# Edits to a minibinder against a tetratricopeptide repeat protein

The target is a tetratricopeptide repeat protein from Gammaproteobacteria.

Target sequence: MRTRINEAILLRKRGSHKESRQLLRTVLANSFYAASAHLNIAWSYDNEGKEQQAIEHYRLALKGPLSPNERFDALFGLASTYRSLGCYEDALDYFQQTITEFPSNLETQPFYAMCLYPFNLKMQVSISENYP

Starting binder: MSKPEKLKEEAYEKYKEILKKKVSPEKAEEILDRFVFQLKKSIKNFGDEAIEEFKVLNKFLDKLQ

The two are predicted to dock like this:
């Protein structure tokens, strides 16, 4: 099963996304590897710009056993995909969870800051319209 | 080069310099690859609206330096 996941990663990196996902789907019946397979399916969809399908698989990955590195990747990937769709409330929630679970990680804070733009801009515009 | 692409390149260079001081070159490359991937998605999905996200990002990175 680990060998199939590794092969699917290579297929994804070559741009063979459909083949990568087909191979990963053969792993889903194994409860020990299913969550890792879902994570890699999500990355494949993300790389193709298929954000809704990626979200579904990130969520499925988070329901199963993941290593700490895989769990970070799933939370960060899910939050980042919501951000790329403009779903900033969902993105902030998952980035906050990522920061809570992985407080020393350097990667999350820049993207968390980016998600604050819509709330700060909306608040500033409203305040500006009320002040001369 | 478009305005959002210029802001992306600026953010990339800033973050690259920050990461050189904090993690190994291999880890920095991994982080930067995901970083660039996400900024490209913003440009693809939002076009010029990505400018405002990237302005906030660049200000945040300036404070980290």
């Amino acid at each position: 099963m680990r060998t199939r996941i590794n092969e699917a990663i290579l297929l994804r990196k070559r741009g063979s996304h459909k083949e990568s996902r087909q191979l990963l789907r053969t792993v889903l019946a194994n409860s020990f590897y299913a969550a890792s397979a879902h994570l890699n399916i999500a990355w494949s969809y993300d790389n193709e710009g298929k954000e809704q399908q990626a979200i579904e698989h990130y969520r499925l990955a988070l329901k199963g056993p993941l290593s700490p590195n895989e769990r970070f990747d799933a939370l960060f990937g899910l939050a980042s995909t919501y951000r790329s769709l403009g779903c900033y409330e969902d993105a902030l929630d998952y980035f906050q969870q990522t920061i809570t679970e992985f407080p020393s990680n350097l990667e999350t804070q820049p993207f968390y800051a980016m998600c604050l733009y819509p709330f700060n801009l909306k608040m500033q515009v409203s305040i500006s319209e009320n002040y001369p | 080069m478009s305005k959002p692409e210029k802001l992306k390149e600026e953010a990339y260079e800033k973050y690259k310099e920050i990461l050189k001081k904090k993690v190994s070159p291999e880890k920095a490359e991994e982080i930067l690859d995901r970083f660039v991937f996400q900024l490209k998605k913003s440009i693809k999905n939002f076009g010029d609206e990505a400018i405002e996200e990237f302005k906030v990002l660049n200000k945040f990175l300036d404070k980290l330096q």

Every structure and outcome here is predicted by computation, and binding has not been measured.

## F46->L

Binder F46, in helix 2, rests against target S84, L85 and G86. With leucine in its place the mutant ranks better and becomes the parent. L46 stays at the same patch but only grazes it, along with target R83 and Y88. A smaller hydrophobic side chain may fit more easily where this target helix runs into a loop, though the contacts alone do not explain the gain.

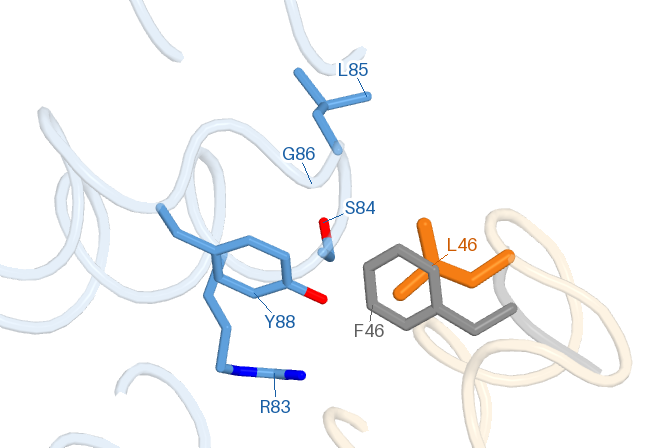
F46->L, with the old side chain in gray, the new one in orange, and target R83, S84, L85, G86 and Y88 in blue. These views use one predicted model apiece and draw its polar contacts as dashes; the discussion ignores those that don't recur across predictions.

## L19->N

In helix 1, binder L19 only brushes target L106. Asparagine here brings a large predicted loss, and the binder can no longer be placed on the target with confidence. So slight a contact hardly accounts for this. More likely the leucine supports the binder's own fold, which a polar residue with poor helix propensity would unsettle.

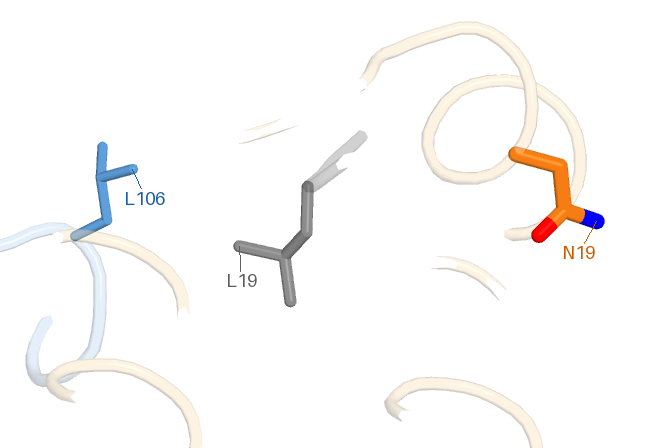
L19->N near target L106, with the mutant laid onto the parent's pose.

## I18->Y/K22->R/V36->K

Binder K22 lies against target L106 and Y131, while binder I18 and V36 have no lasting partner across the interface. The three edits are predicted to be tolerated, without gain, so the parent stays. The new Y18 and R22 just reach target L106, and K36 remains out of contact. These positions seem to contribute little to recognition.

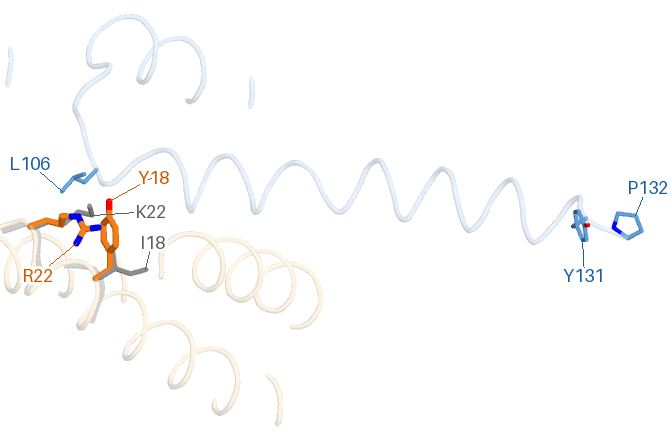
K22->R and I18->Y beside target L106, Y131 and P132.

## I31->H/F37->L/F60->E

Binder I31 leans on target E107, F37 skims target D46 and N47, and F60 covers target Q109, P110, A113 and M123. This mutant is far inferior by the score. L37 sits closer to its partners, but H31 loses contact and E60 keeps only target P110 and A113. The binder shifts, giving up the salt bridge from its R34 to target E107 and a backbone hydrogen bond to target R83. A carboxylate on a largely nonpolar patch is a plausible cause, although its effect cannot be separated from the other edits.

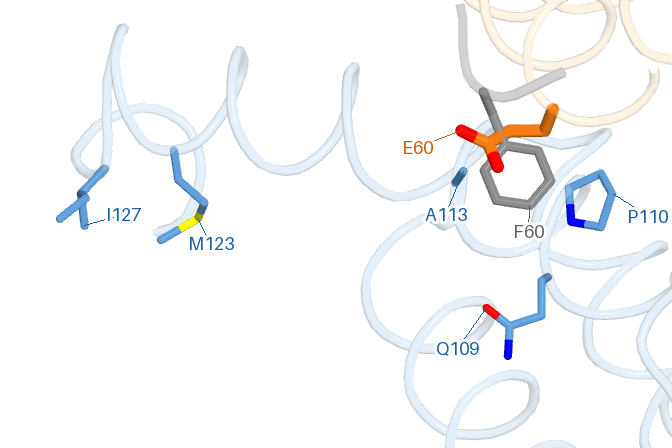
F60->E with target Q109, P110, A113, M123 and I127.

## I31->P/F35->Y/Q38->G

All three sites lie in binder helix 2: I31 meets target E107, F35 and Q38 meet target F111, and Q38 also hydrogen bonds to target R83. The combination is predicted to be severely damaging, and no reliable binding arrangement emerges. Proline and glycine both destabilize helices, so the helix itself may suffer, but no single edit can be blamed.

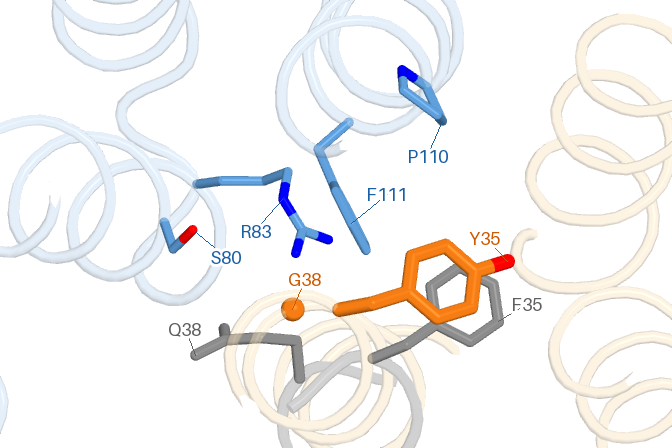
Q38->G and F35->Y with target S80, R83, P110 and F111.

## E52->Q/E53->K/V56->M

In helix 3, binder E53 forms a salt bridge with target R83, hydrogen bonds to target Y88, and lies against target M114 and Y117. Binder E52 and V56 also touch Y117, with V56 reaching target A113. The mutant ranks far worse. The salt bridge is gone, although Q52 now hydrogen bonds to target Y117 and K53 to the backbone of target M114. Bringing a positive charge near target R83 may cost more than the new bonds return, though the lysine is not tested alone.

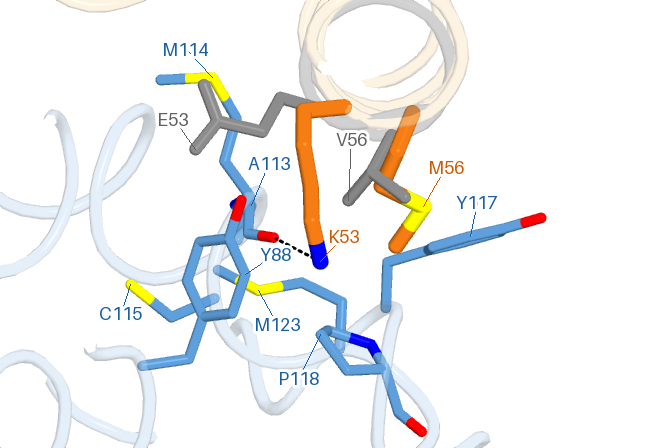
E53->K and V56->M among target Y88, A113, M114, Y117 and P118.

## Y15->F

Binder Y15 sets its ring against target P110 and hydrogen bonds to the backbone of target L106. Removing the hydroxyl leaves the ranking about the same, and the parent keeps tyrosine. F15 preserves the proline contact without the hydrogen bond, which suggests that the bond is dispensable.

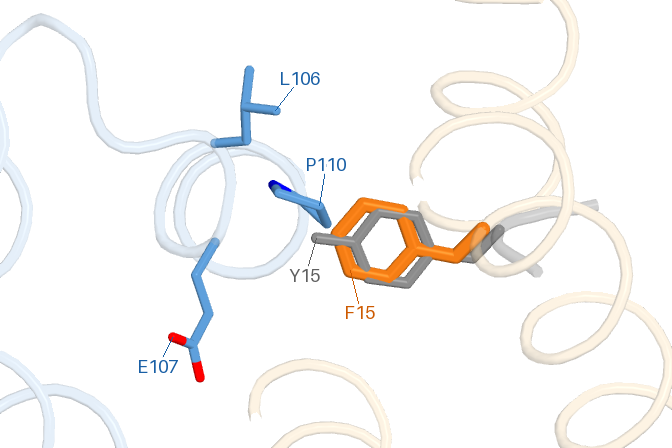
Y15->F beside target L106, E107 and P110.

## L64->E

Binder L64, near the end of helix 3, makes no consistent contact with the target. Glutamate is predicted to be tolerated but is not carried forward. It finds no partner either, presumably because this position lies outside the interface proper.

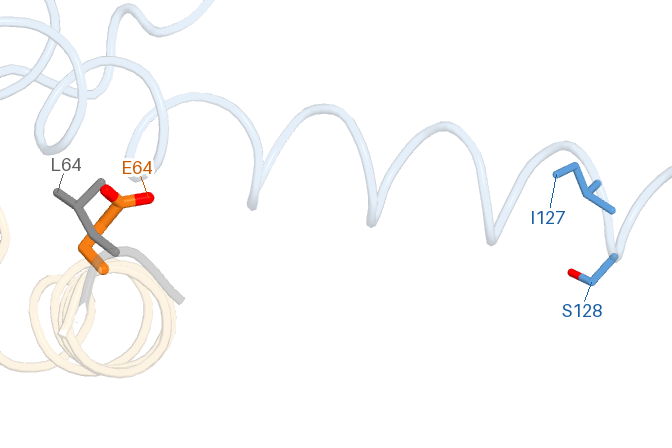
L64->E with target I127 and S128.

## Y15->I

This edit puts a branched aliphatic side chain in place of the binder tyrosine that meets target P110 and the L106 backbone. The result is a predicted loss. I15 holds neither contact. Since phenylalanine suffices, the likely problem is that isoleucine lacks the reach and flat face needed to lie against the proline.

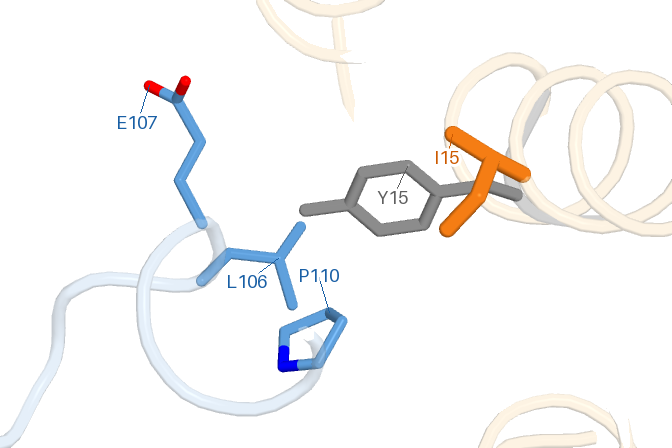
Y15->I with target L106, E107 and P110.

## F35->I/V56->G/L64->E

Binder F35 contacts target F111, V56 contacts target A113 and Y117, and L64 has no regular partner. By the score, the mutant is about level with the parent, which is retained. I35 still reaches target F111, G56 keeps only a trace of the valine's contacts, and E64 stays free. Binder K55 now meets target Y117, and binder E52 meets target P118 and L121, which may offset the missing valine.

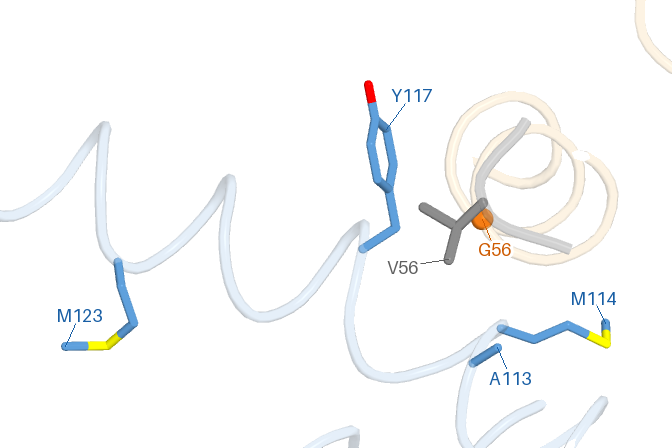
V56->G with target A113, M114, Y117 and M123.

## K59->A

Binder K59 makes only glancing contact with target M123. Trimming it to alanine produces no clear change in rank, and the edit is not kept. A59 is out of contact, so the lysine probably adds little. New contacts elsewhere, including a hydrogen bond from binder K41 to target T81, bring no net gain.

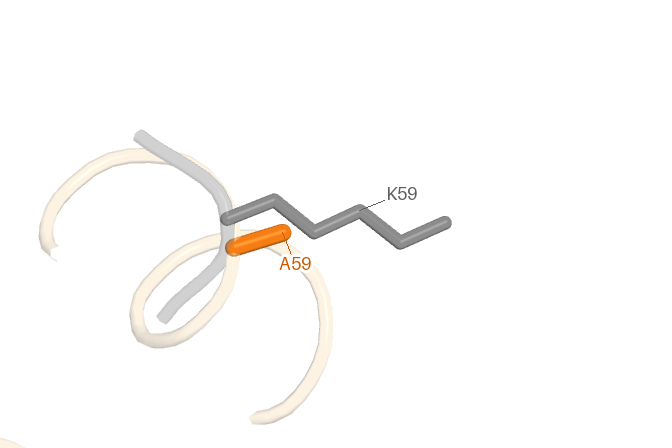
K59->A, with no target residue close enough to be drawn.

## K22->Y

Binder K22, which lies along target L106 and Y131, becomes tyrosine. The edit is predicted to be neutral, leaving the parent as it is. Y22 keeps only the contact with target L106. Together with the earlier arginine mutant, this suggests a permissive position that does not need a positive charge.

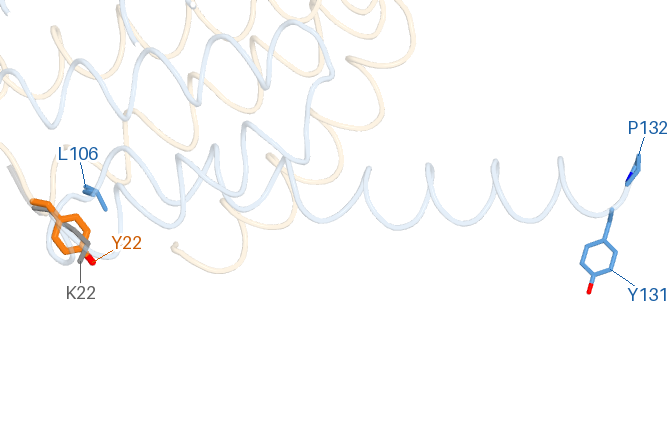
K22->Y beside target L106, Y131 and P132.

## E53->F

Here phenylalanine replaces the binder glutamate that bonds to target R83 and Y88 and rests on target M114 and Y117. The predicted loss is large, and the binder's placement becomes uncertain. A phenyl ring can make neither the salt bridge nor the hydrogen bond, and its bulk may crowd a site that seems to need a polar partner.

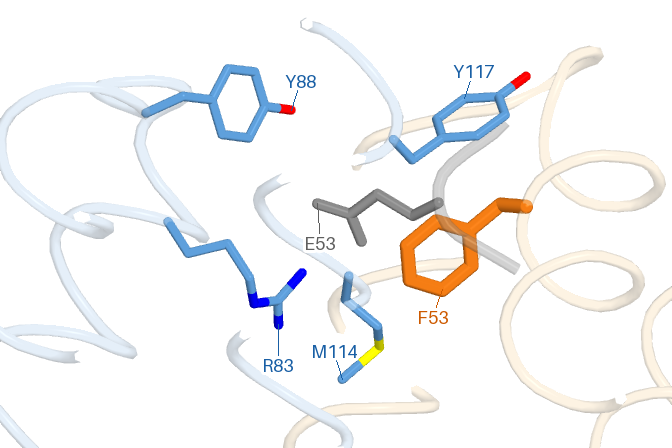
E53->F with target R83, Y88, M114 and Y117.

## Y15->H

Histidine now replaces binder Y15, the ring against target P110 and the L106 backbone. This mutant ranks far worse than the parent. H15 does not hold on to the target, and the binder shifts, losing the salt bridge from its R34 to target E107 and bringing its E30 near the like-charged target D73. Aromatic character alone appears insufficient: the position seems to favor a larger, more hydrophobic ring.

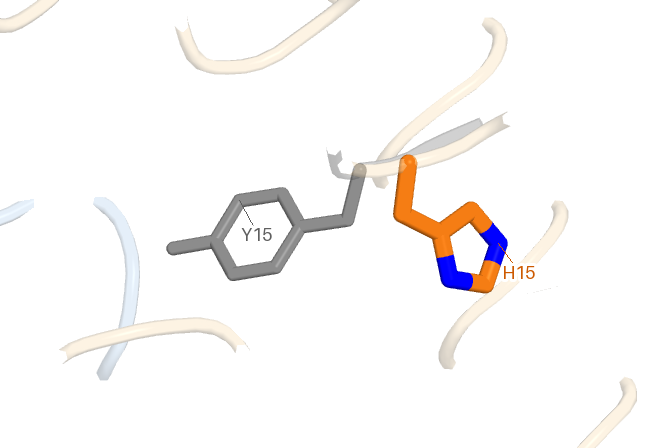
Y15->H, with the parent laid onto the new pose and no target residue close enough to be drawn.

## Q38->N/E53->Q/K63->E

Binder Q38 hydrogen bonds to target R83 and touches target F111. Binder E53 pairs with the same arginine and bonds to target Y88, while binder K63 grazes target V125. The mutant is superior by the score and becomes the parent.

N38 trades the side-chain bond to target R83 for one to target S80, keeping its backbone bond and the F111 contact. Q53 gives up the salt bridge but hydrogen bonds to both the side chain and backbone of target R83, as well as to Y88. Binder E63 has no partner. Further hydrogen bonds join binder K41, K44 and N45 to target T81, the G49 backbone and S84, respectively. An amide can both donate and accept, and the richer network may explain the gain, but the credit belongs to the three edits as a set.

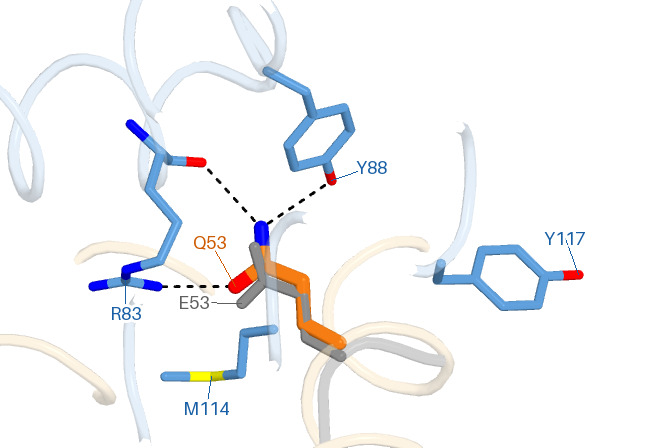
E53->Q with target R83, Y88, M114 and Y117.

## E52->K

In the new parent, binder E52 rests against target Y117. Reversing its charge is predicted to be tolerated, with no advantage, so glutamate stays. K52 makes the same contact, which probably depends on the aliphatic stem that both residues share.

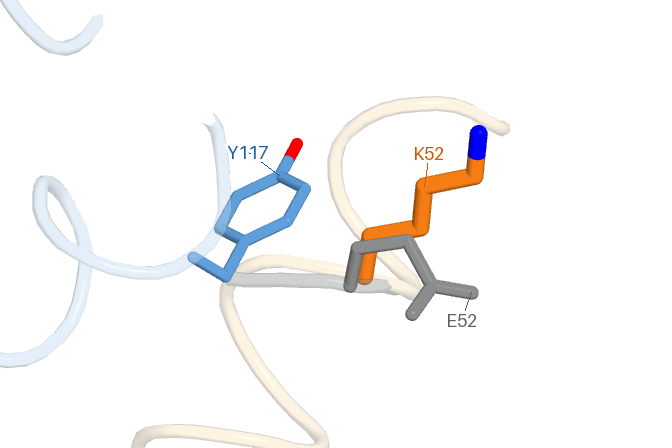
E52->K beside target Y117.

## F54->I

Binder F54 presses against target M114. The isoleucine mutant is far inferior by the score. I54 no longer reaches the methionine, binder N38 loses its bond to target S80, and binder K44 loses its links to target G49 and E51. Because the losses extend to helix 2, the ring may help position the binder's helices as well as touch the target.

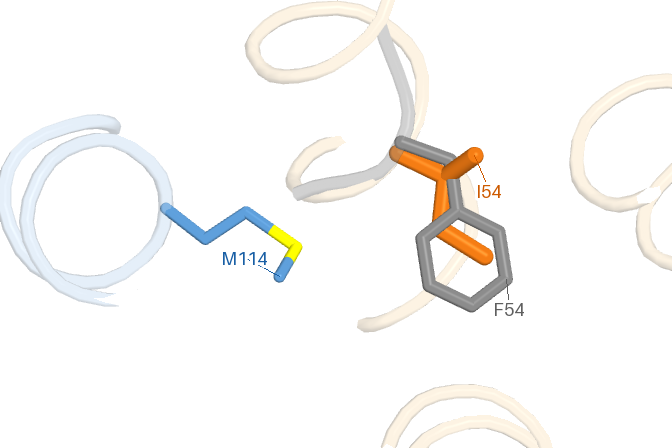
F54->I beside target M114.

## The design with Q38->N/F46->L/E53->Q/K63->E

The best design carries these four edits. It ranks far better than the starting binder, and its interface is predicted with confidence.

Final binder: MSKPEKLKEEAYEKYKEILKKKVSPEKAEEILDRFVFNLKKSIKNLGDEAIEQFKVLNKFLDELQ

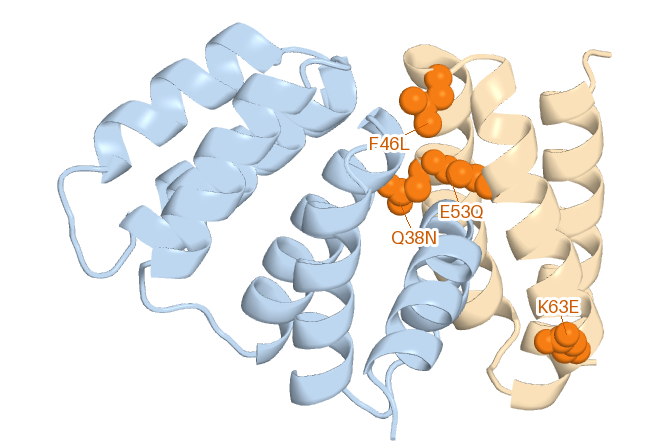
The whole final complex, with the target in pale blue, the binder in pale orange, and the side chains from Q38->N/F46->L/E53->Q/K63->E as orange spheres.

## What this target wants from a binder

The predictions favor a polar network around target S80, R83 and Y88. Binder position 53 does well with a hydrogen bond acceptor, glutamate or glutamine, and the best design pairs Q53 with N38. Binder R34, K41, S42, K44 and N45 add modelled polar contacts along helix 2, although no edit tests them.

They also favor hydrophobic cover for target P110, F111, A113 and M114. On the binder, that means tyrosine or phenylalanine at 15, phenylalanine at 54 and probably at 60, and a nonpolar residue at 35. Leucine is preferred to phenylalanine at 46, against target S84, L85 and G86. Binder positions 18, 22, 36, 52, 59 and 64 appear permissive.

The predictions argue against isoleucine or histidine at binder position 15, phenylalanine at 53, isoleucine at 54, and asparagine at 19, even though that position hardly meets the target. With less certainty, since the edits come in groups, they also disfavor a positive charge at 53, a negative charge at 60, and proline or glycine within helix 2.